# A minibinder against a bacterial VWA domain protein

The target was a VWA domain-containing protein from a Chloroflexota bacterium, and the sequence used may represent a single domain. Its binding site comprised a β-strand and nearby helices and loops, where aliphatic side chains lay among acidic ones.

Target sequence: MTSRFDSPGDLTDITDLAEFVENPEPRCPCILVLDCSYSMSGPRIQALNDAVEQFKDEVCNDQLTAMRAEVAVIAYSHEINVVQDFVTVQEFNPPRLVADGGTRIAGAINASLDLLEARKETYRVNGIEYFRPIALLITDGYPEHDSTDDIAAASERVKQAEQQRAVAYFAFGVDDADMNSLSGFMAPQRPPRPLRGAQLKGIFQWLANSVAAISQSQPGMNLELPSQDQYLSY

Starting minibinder, 74 residues: MTELKKEFVEFLAKKSNGSHVLLMAVARKLPGVSSLIFSTYPIPYTPENFKKSQEITIEEILEIIKEFKEARKQ

Structure prediction before any mutation:
Amino acid sequence: MTSRFDSPGDLTDITDLAEFVENPEPRCPCILVLDCSYSMSGPRIQALNDAVEQFKDEVCNDQLTAMRAEVAVIAYSHEINVVQDFVTVQEFNPPRLVADGGTRIAGAINASLDLLEARKETYRVNGIEYFRPIALLITDGYPEHDSTDDIAAASERVKQAEQQRAVAYFAFGVDDADMNSLSGFMAPQRPPRPLRGAQLKGIFQWLANSVAAISQSQPGMNLELPSQDQYLSY
Amino acid sequence: MTELKKEFVEFLAKKSNGSHVLLMAVARKLPGVSSLIFSTYPIPYTPENFKKSQEITIEEILEIIKEFKEARKQ
């Protein structure tokens, strides 16, 4: 059988404008806000890359979860880089992060909330329900090169979003991270937690299990996420 | 990821001439190429770039796709 195609359908792979028609499932948006500053070089950035890859593999193991989970990734240092805006986890290609530069936590936080707000609007315009988003911030430093105004704005945005249940914003300080500065950004009811670098894989496993639990529930349910403790203790 | 996606991303990069705003706008609005664009071109976020990328409409992006189609016929 021979065929010659000379139609707009040849470009369907790049346009994919039918995303929500072909998959109308409620979405569970998850944004990873990942410190790629110079101090993350070597084993830490390698462990982070491995953990993100494992996270995708685990979330994709369940078909319903794979249809519902969406992932965005911000890699930050002295620059804030969107290395993936929201896509279904099946379309997510885990990035190969490299470490360099300083640490702008407030900038990264503001970027993450901007991407979340824009994606929520996209869901609403397309009639797609969504679960309370999860944000996960990883840092091993402190807010270097953030302006005082940016820090204040980021802190207020996180606290208001948590109060309104617009996001569940988790933060983890790796090794020598400045936990006092990090605590200042986060909601009082969801304080940041310290990690050793070796625990990165465990927390991403916790995240995958949490996204799966949410995705297998109904939007609007109050669901308690699994305890992090069992993933951080051995 | 298809060879067609790579051809489009290369066309887009040439058309953008280093504009991070256009790359961000296309990557955010065309899910089929989003991961490829972001993995190929790390895109700096600033509040200004983000706002400008939101102002680029899907209609403008569809015009770029029409240009890509015409370029492929040659």

Nothing was tested at the bench, and all structures and effects on binding were computed predictions. Each variant added binder mutations to the baseline, the best design up to that point, and was compared with it.

## Helix 3 and the loop along the target strand

With V33L/S35P, predicted affinity increased. Both mutations lay in binder helix 3. Ser35 had hydrogen-bonded to target Gln84 and the Glu91 backbone, whereas Pro35 rested against target Val87. Leu33 only grazed target Ile14, which Val33 had contacted. Elsewhere, binder Leu30 reached target Leu17, and binder Arg28 lost its salt bridge to target Asp85. Nonpolar packing may have outweighed the lost polar bonds, though neither mutation was tested alone. This variant became the baseline.

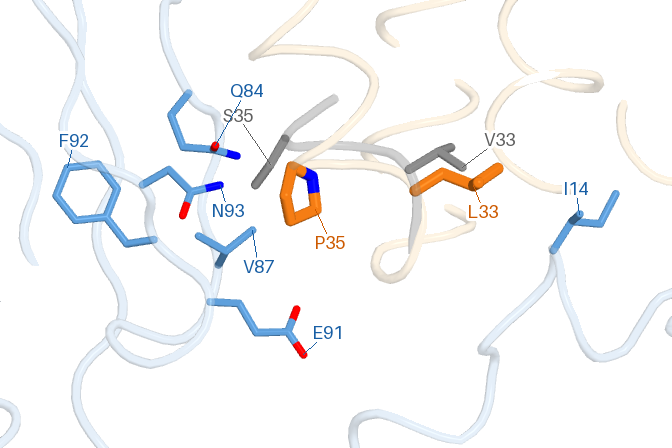
V33L/S35P, with old side chains in gray, new ones in orange, and target residues including Ile14, Gln84 and Val87 in blue. Dashes in these pictures mark polar contacts in a single prediction; the discussion ignores those that don't recur across predictions.

Y45M/K73Q decreased predicted affinity sharply. In the binder loop, Met45 kept the backbone hydrogen bond to target Ile80 and found nonpolar partners, but it lacked the hydroxyl with which Tyr45 could bond to target Asp114. That loss seemed the likelier cause, since Lys73 in helix 5 had merely brushed target Met1.

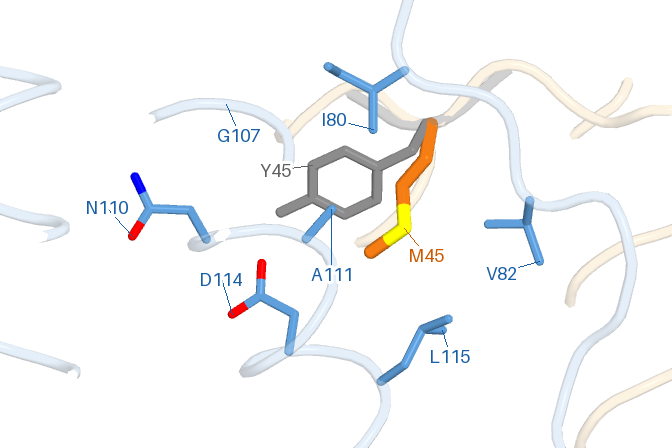
Y45M among target Ile80, Val82, Ala111, Asp114 and Leu115.

A large decrease in predicted affinity followed I43Y/F50L/E70K. Binder Tyr43 retained the backbone hydrogen bond to target Val82 and added packing there, while Lys70 gave up a marginal contact. In binder helix 4, Leu50 met target Asp114, Leu115 and Ala118, just as Phe50 had. The contacts did not explain the decrease, although leucine may have covered this surface less fully than an aromatic ring.

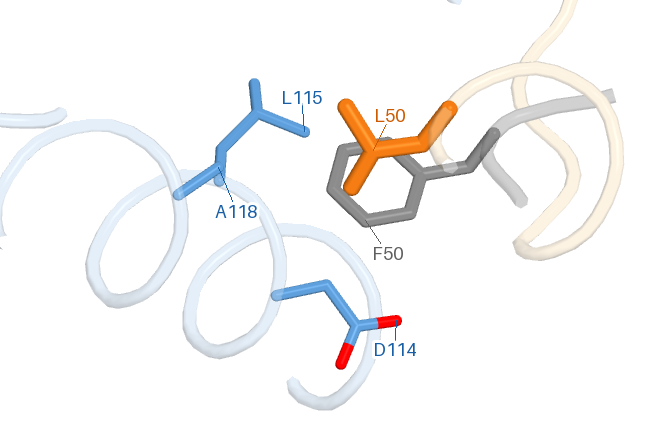
F50L facing target Asp114, Leu115 and Ala118.

For P31K/S34F/Y45H, predicted affinity fell steeply, and the binder could not be placed reliably. The mutations replaced a proline lying against target Glu19, a serine bonded to target Gln84 and the tyrosine bonded to target Asp114. Any of these changes could have contributed.

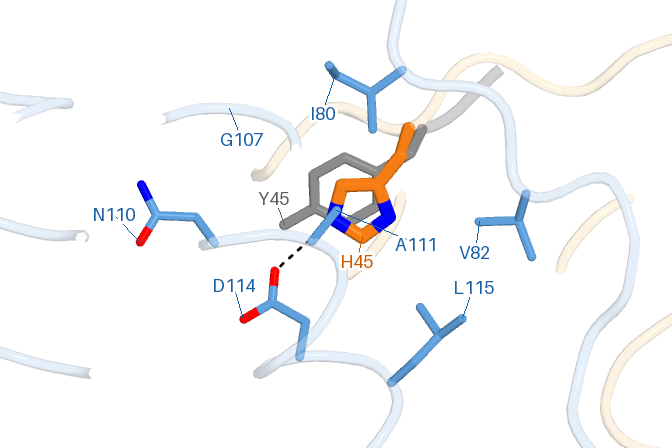
Y45H with target Ile80, Val82, Ala111 and Asp114.

P44D/Y45H also greatly decreased predicted affinity, leaving no dependable model of the complex. Binder Pro44 had only skimmed target Ile80 and Asn81, but aspartate brought negative charge toward an acidic site. Histidine was perhaps too short to reproduce the tyrosine's reach to target Asp114.

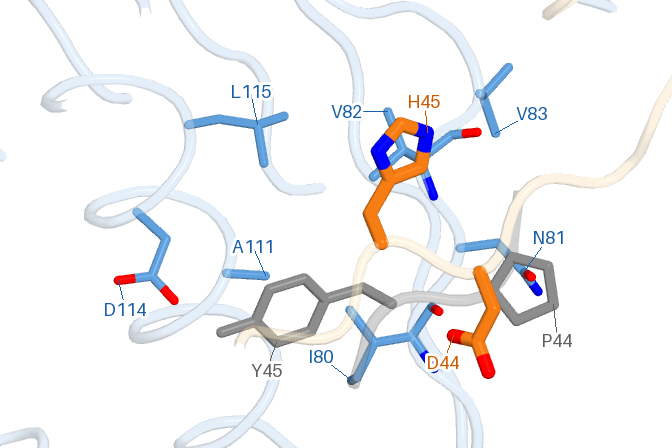
P44D/Y45H laid onto the baseline pose, near target Ile80, Asn81 and Asp114.

## The terminal helices and the surfaces around the strand

Predicted affinity decreased with I43Y/K69H. In binder helix 5, Lys69 had formed a salt bridge with target Asp6 and touched Leu11, whereas His69 lay against target Arg4 and Phe5. A mostly neutral histidine would be a poor partner for aspartate, and the added packing of binder Tyr43 on target Val82 apparently did not compensate.

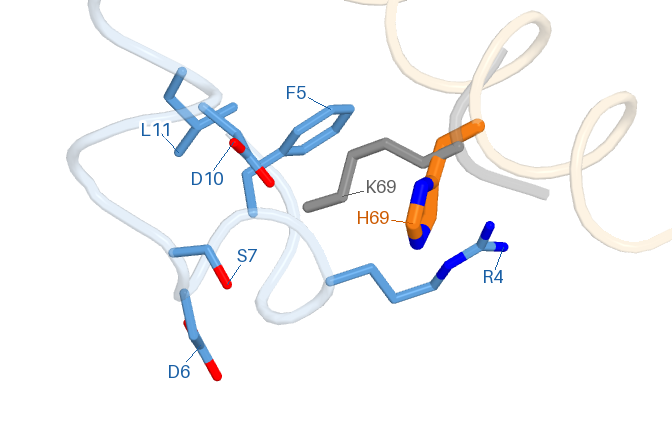
K69H beside target Arg4, Phe5, Asp6 and Leu11.

P35H/I43W lowered predicted affinity as well. Binder His35 exchanged the proline's contact with target Val87 for a hydrogen bond to Asn93, and binder Leu30 parted from target Leu17. Trp43 kept the backbone bond to target Val82 and packed against it. The lost nonpolar contacts may have mattered more than these gains.

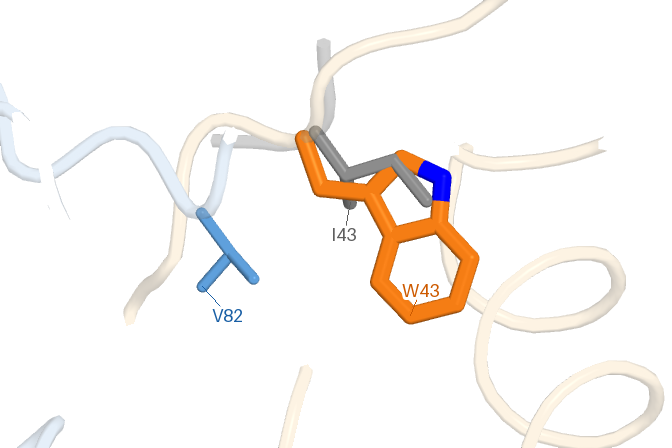
I43W next to target Val82.

K5H/I65L left predicted affinity essentially unchanged, and the baseline was retained. His5 in binder helix 1 settled against target Ile14, which the lysine had hardly reached. Binder Leu65 kept its contact with target Leu11, but both it and binder Phe68 lost target Ile14. Gain and loss plausibly cancelled.

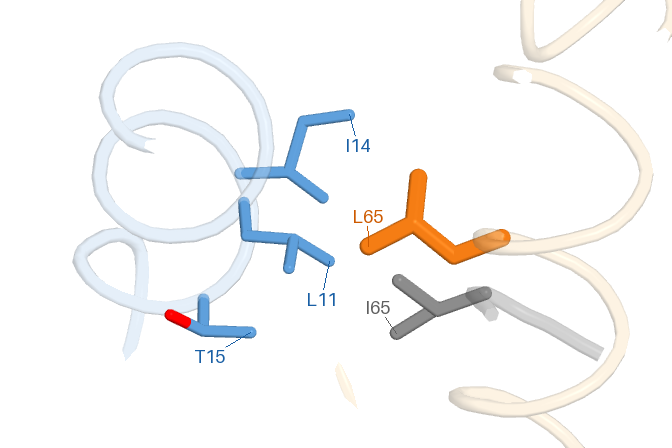
I65L with target Leu11, Ile14 and Thr15.

P31R/F50L brought a large decrease in predicted affinity. It came despite new salt bridges from binder Arg31 to target Glu91 and from binder Arg28 to target Asp85, and Leu50 kept the phenylalanine's partners. The contacts offered no explanation, but the proline's rigidity or the aromatic ring's breadth may have been missed.

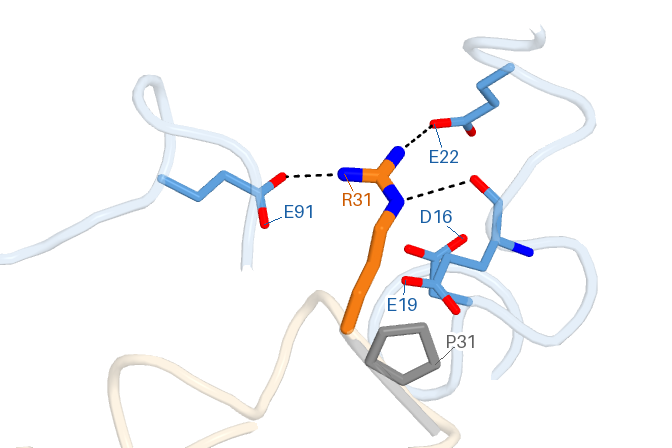
P31R among target Asp16, Glu19, Glu22 and Glu91.

F38Y/T46N/K66E increased predicted affinity. Tyr38 in binder helix 3 covered target Val82 through Asp85, as phenylalanine had, and loop position 46 still made no lasting contact. Lys66 in helix 5 had touched target Asp6, but Glu66 did not. The binder shifted, restoring its Arg28 salt bridge to target Asp85, bringing its Tyr45 against target Val82 and moving its Phe8 from target Ile14 to Leu11. The benefit may have come from this repositioning, which could not be assigned to one mutation. All three entered the baseline.

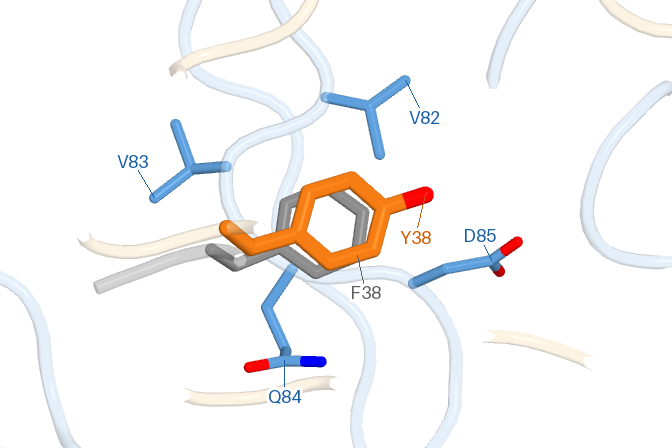
F38Y alongside target Val82, Val83, Gln84 and Asp85.

## The groove between target strand and helix

Predicted affinity dropped far below the new baseline with K5R/P35V/F50D, and no reliable binding geometry emerged. Binder Lys5 had lacked a steady partner, and Pro35 had by then rested on target Glu91. A plausible cause lay at binder position 50, where a carboxylate replaced a ring that had covered target Leu115, Ala118 and the acidic Asp114.

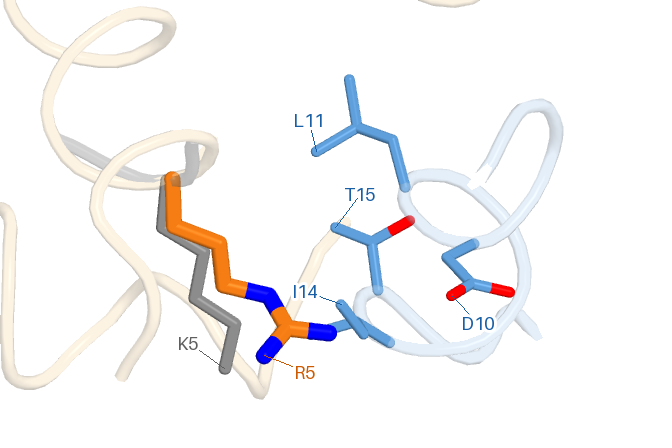
K5R laid onto the baseline pose, near target Asp10, Leu11 and Ile14.

K5F/L33Q/Y45W caused a steep decrease in predicted affinity and left the binder's placement uncertain. Neither Lys5 nor Leu33 had held a persistent target contact, so suspicion fell on Trp45. Although aromatic, it was bulkier than tyrosine and had no hydroxyl to offer target Asp114.

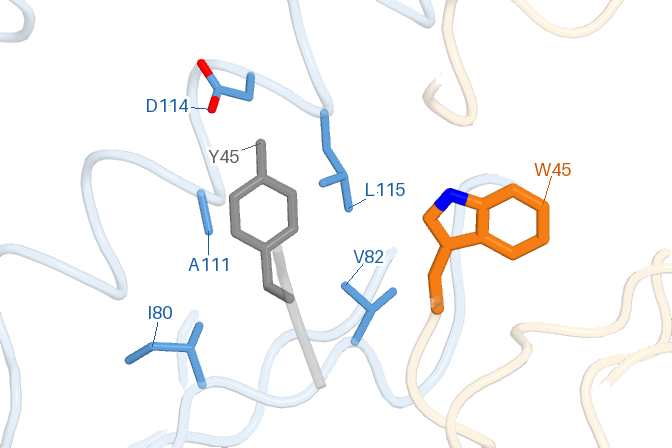
Y45W superimposed on the baseline pose, with target Ile80, Val82, Ala111, Asp114 and Leu115.

With Y38Q/P42L/F68L, predicted affinity decreased greatly. Binder Gln38 touched target Val83 and Gln84 but no longer Val82 or Asp85, suggesting that a ring spanned this stretch better. Binder Leu42 scarcely reached target Asn81, and Leu68 preserved the contact with target Leu11. The binder also moved, drawing its Tyr45 off target Val82 and Leu115.

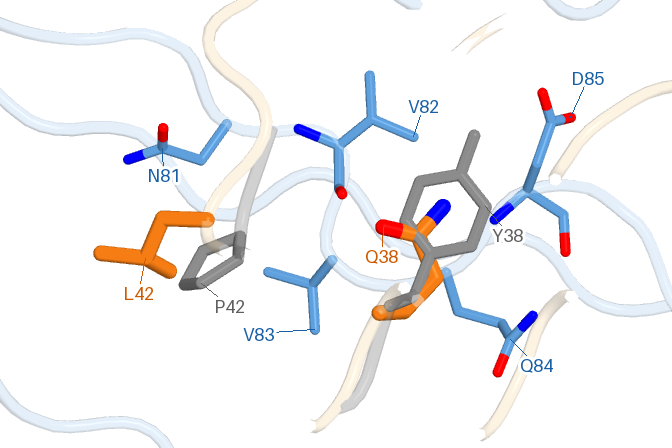
Y38Q/P42L along target Asn81 through Asp85.

I43L/Y45R sharply reduced predicted affinity, and the complex could not be modelled with confidence. Both original residues had made backbone hydrogen bonds to the target strand. Arginine could in principle pair with target Asp114, but it probably fitted poorly among the surrounding nonpolar side chains.

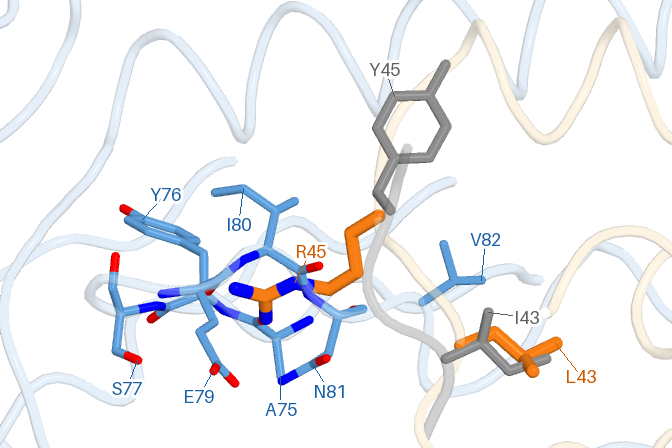
I43L/Y45R laid onto the baseline pose, beside target Glu79, Ile80, Asn81 and Val82.

L4K/Y45N/K69S likewise produced a large decrease in predicted affinity, with no trustworthy pose. Binder Leu4 and Lys69 had made no steady target contact in this baseline. The small, polar Asn45 was the likelier liability, as it could hardly fill the space between target Ile80 and Leu115.

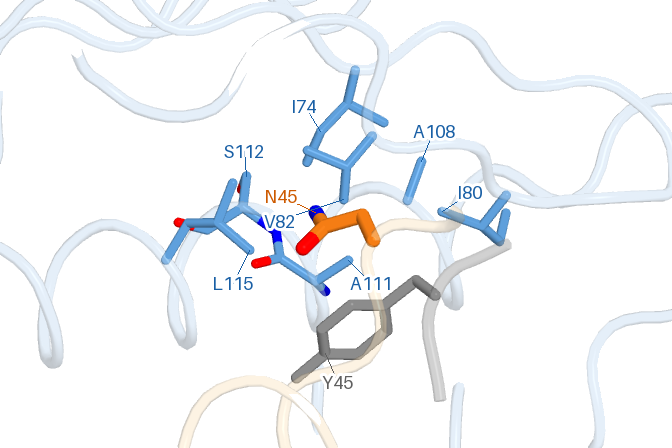
Y45N superimposed on the baseline pose, among target Ile80, Val82, Ala111 and Leu115.

## The target's N-terminal segment and the binder helices

Predicted affinity fell heavily with L30K/P35L/R72E. Binder Lys30 left the leucine's nonpolar partner, target Leu17, for Asp13 and Ile14, and Leu35 moved from target Glu91 to Asn93 and Pro95. Charge reversal at binder position 72 removed a salt bridge to target Asp6. In the shifted complex, binder Tyr38 also lost target Gln84 and Asp85, so several causes were possible.

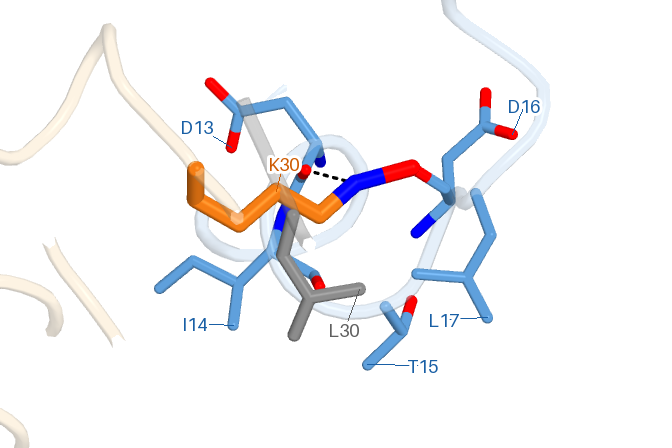
L30K near target Asp13, Ile14 and Leu17.

K5R/F50A/I65V decreased predicted affinity by a wide margin. As the binder shifted, its Arg5 gained a salt bridge to target Asp13, and its Val65 touched target Thr15 as well as Leu11. Ala50, however, lost the phenylalanine's hold on target Asp114, Leu115 and Ala118. The new contacts apparently could not replace that packing.

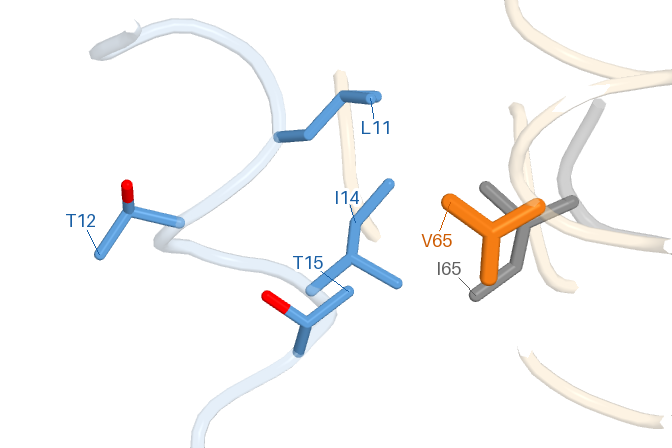
I65V beside target Leu11, Thr12, Ile14 and Thr15.

L30M/I43Y/F50L gave a large decrease in predicted affinity. Binder Met30 reached target Ile14 in addition to Leu17, Tyr43 added packing on target Val82, and Leu50 kept the same neighbours. Yet the binder moved, separating its Tyr45 from target Leu115 and its Ile65 and Phe68 from target Leu11. Every variant containing F50L had fared much worse, which implicated that mutation without isolating it.

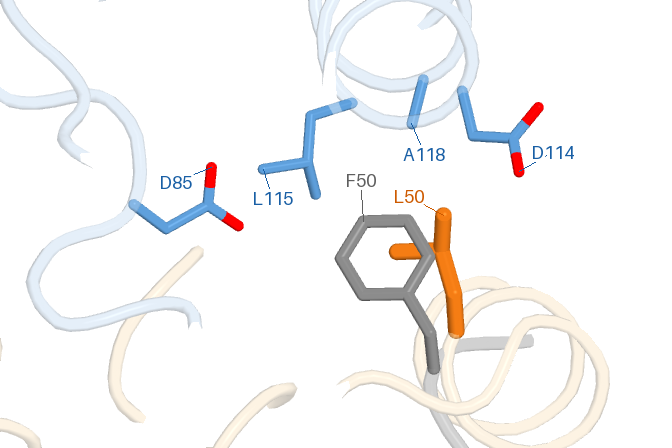
F50L with target Asp85, Asp114, Leu115 and Ala118.

## The interface as a whole

The best design carried V33L/S35P/F38Y/T46N/K66E. Its predicted affinity was far above that of the starting design, and its interface was modelled with confidence.

Final sequence: MTELKKEFVEFLAKKSNGSHVLLMAVARKLPGLSPLIYSTYPIPYNPENFKKSQEITIEEILEIIEEFKEARKQ

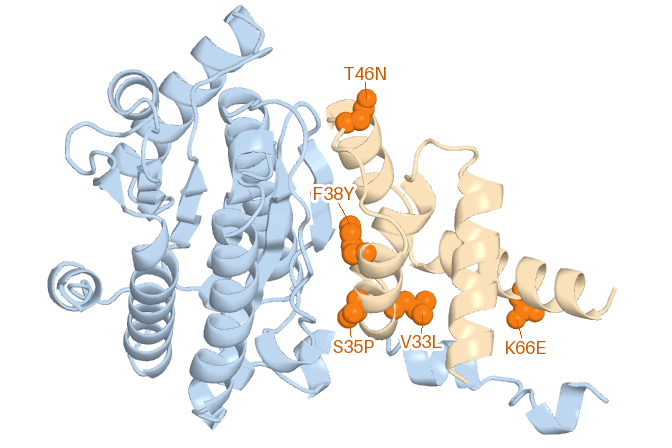
The final complex, with the target in pale blue, the binder in pale orange and the side chains that differ from the start as orange spheres.

The predictions favored a binder loop whose backbone paired with target Val82 and Ile80 through positions 43 and 45, supported by aromatic side chains. Binder Tyr45 combined nonpolar packing with a hydrogen bond to target Asp114, and Phe50 covered the adjoining target helix. Every variant replacing either had much lower predicted affinity, although each carried other mutations too. At binder position 38, a tyrosine or phenylalanine ring spanned target Val82 through Asp85.

Around this core, the favored binder had prolines at 31 and 35, Ser34 bonded to target Gln84, and Leu30 against target Leu17. Its nonpolar Phe8, Ile65 and Phe68 gathered on target Leu11, and its Arg28 and Arg72 paired with target Asp85 and Asp6, respectively. The predictions argued against replacing binder Tyr45, putting smaller or polar nonaromatic residues at 38 or 50, or enlarging Ile43 to an aromatic residue. They also disfavored gaining peripheral salt bridges at the expense of the aromatic packing on the target's strand and helix.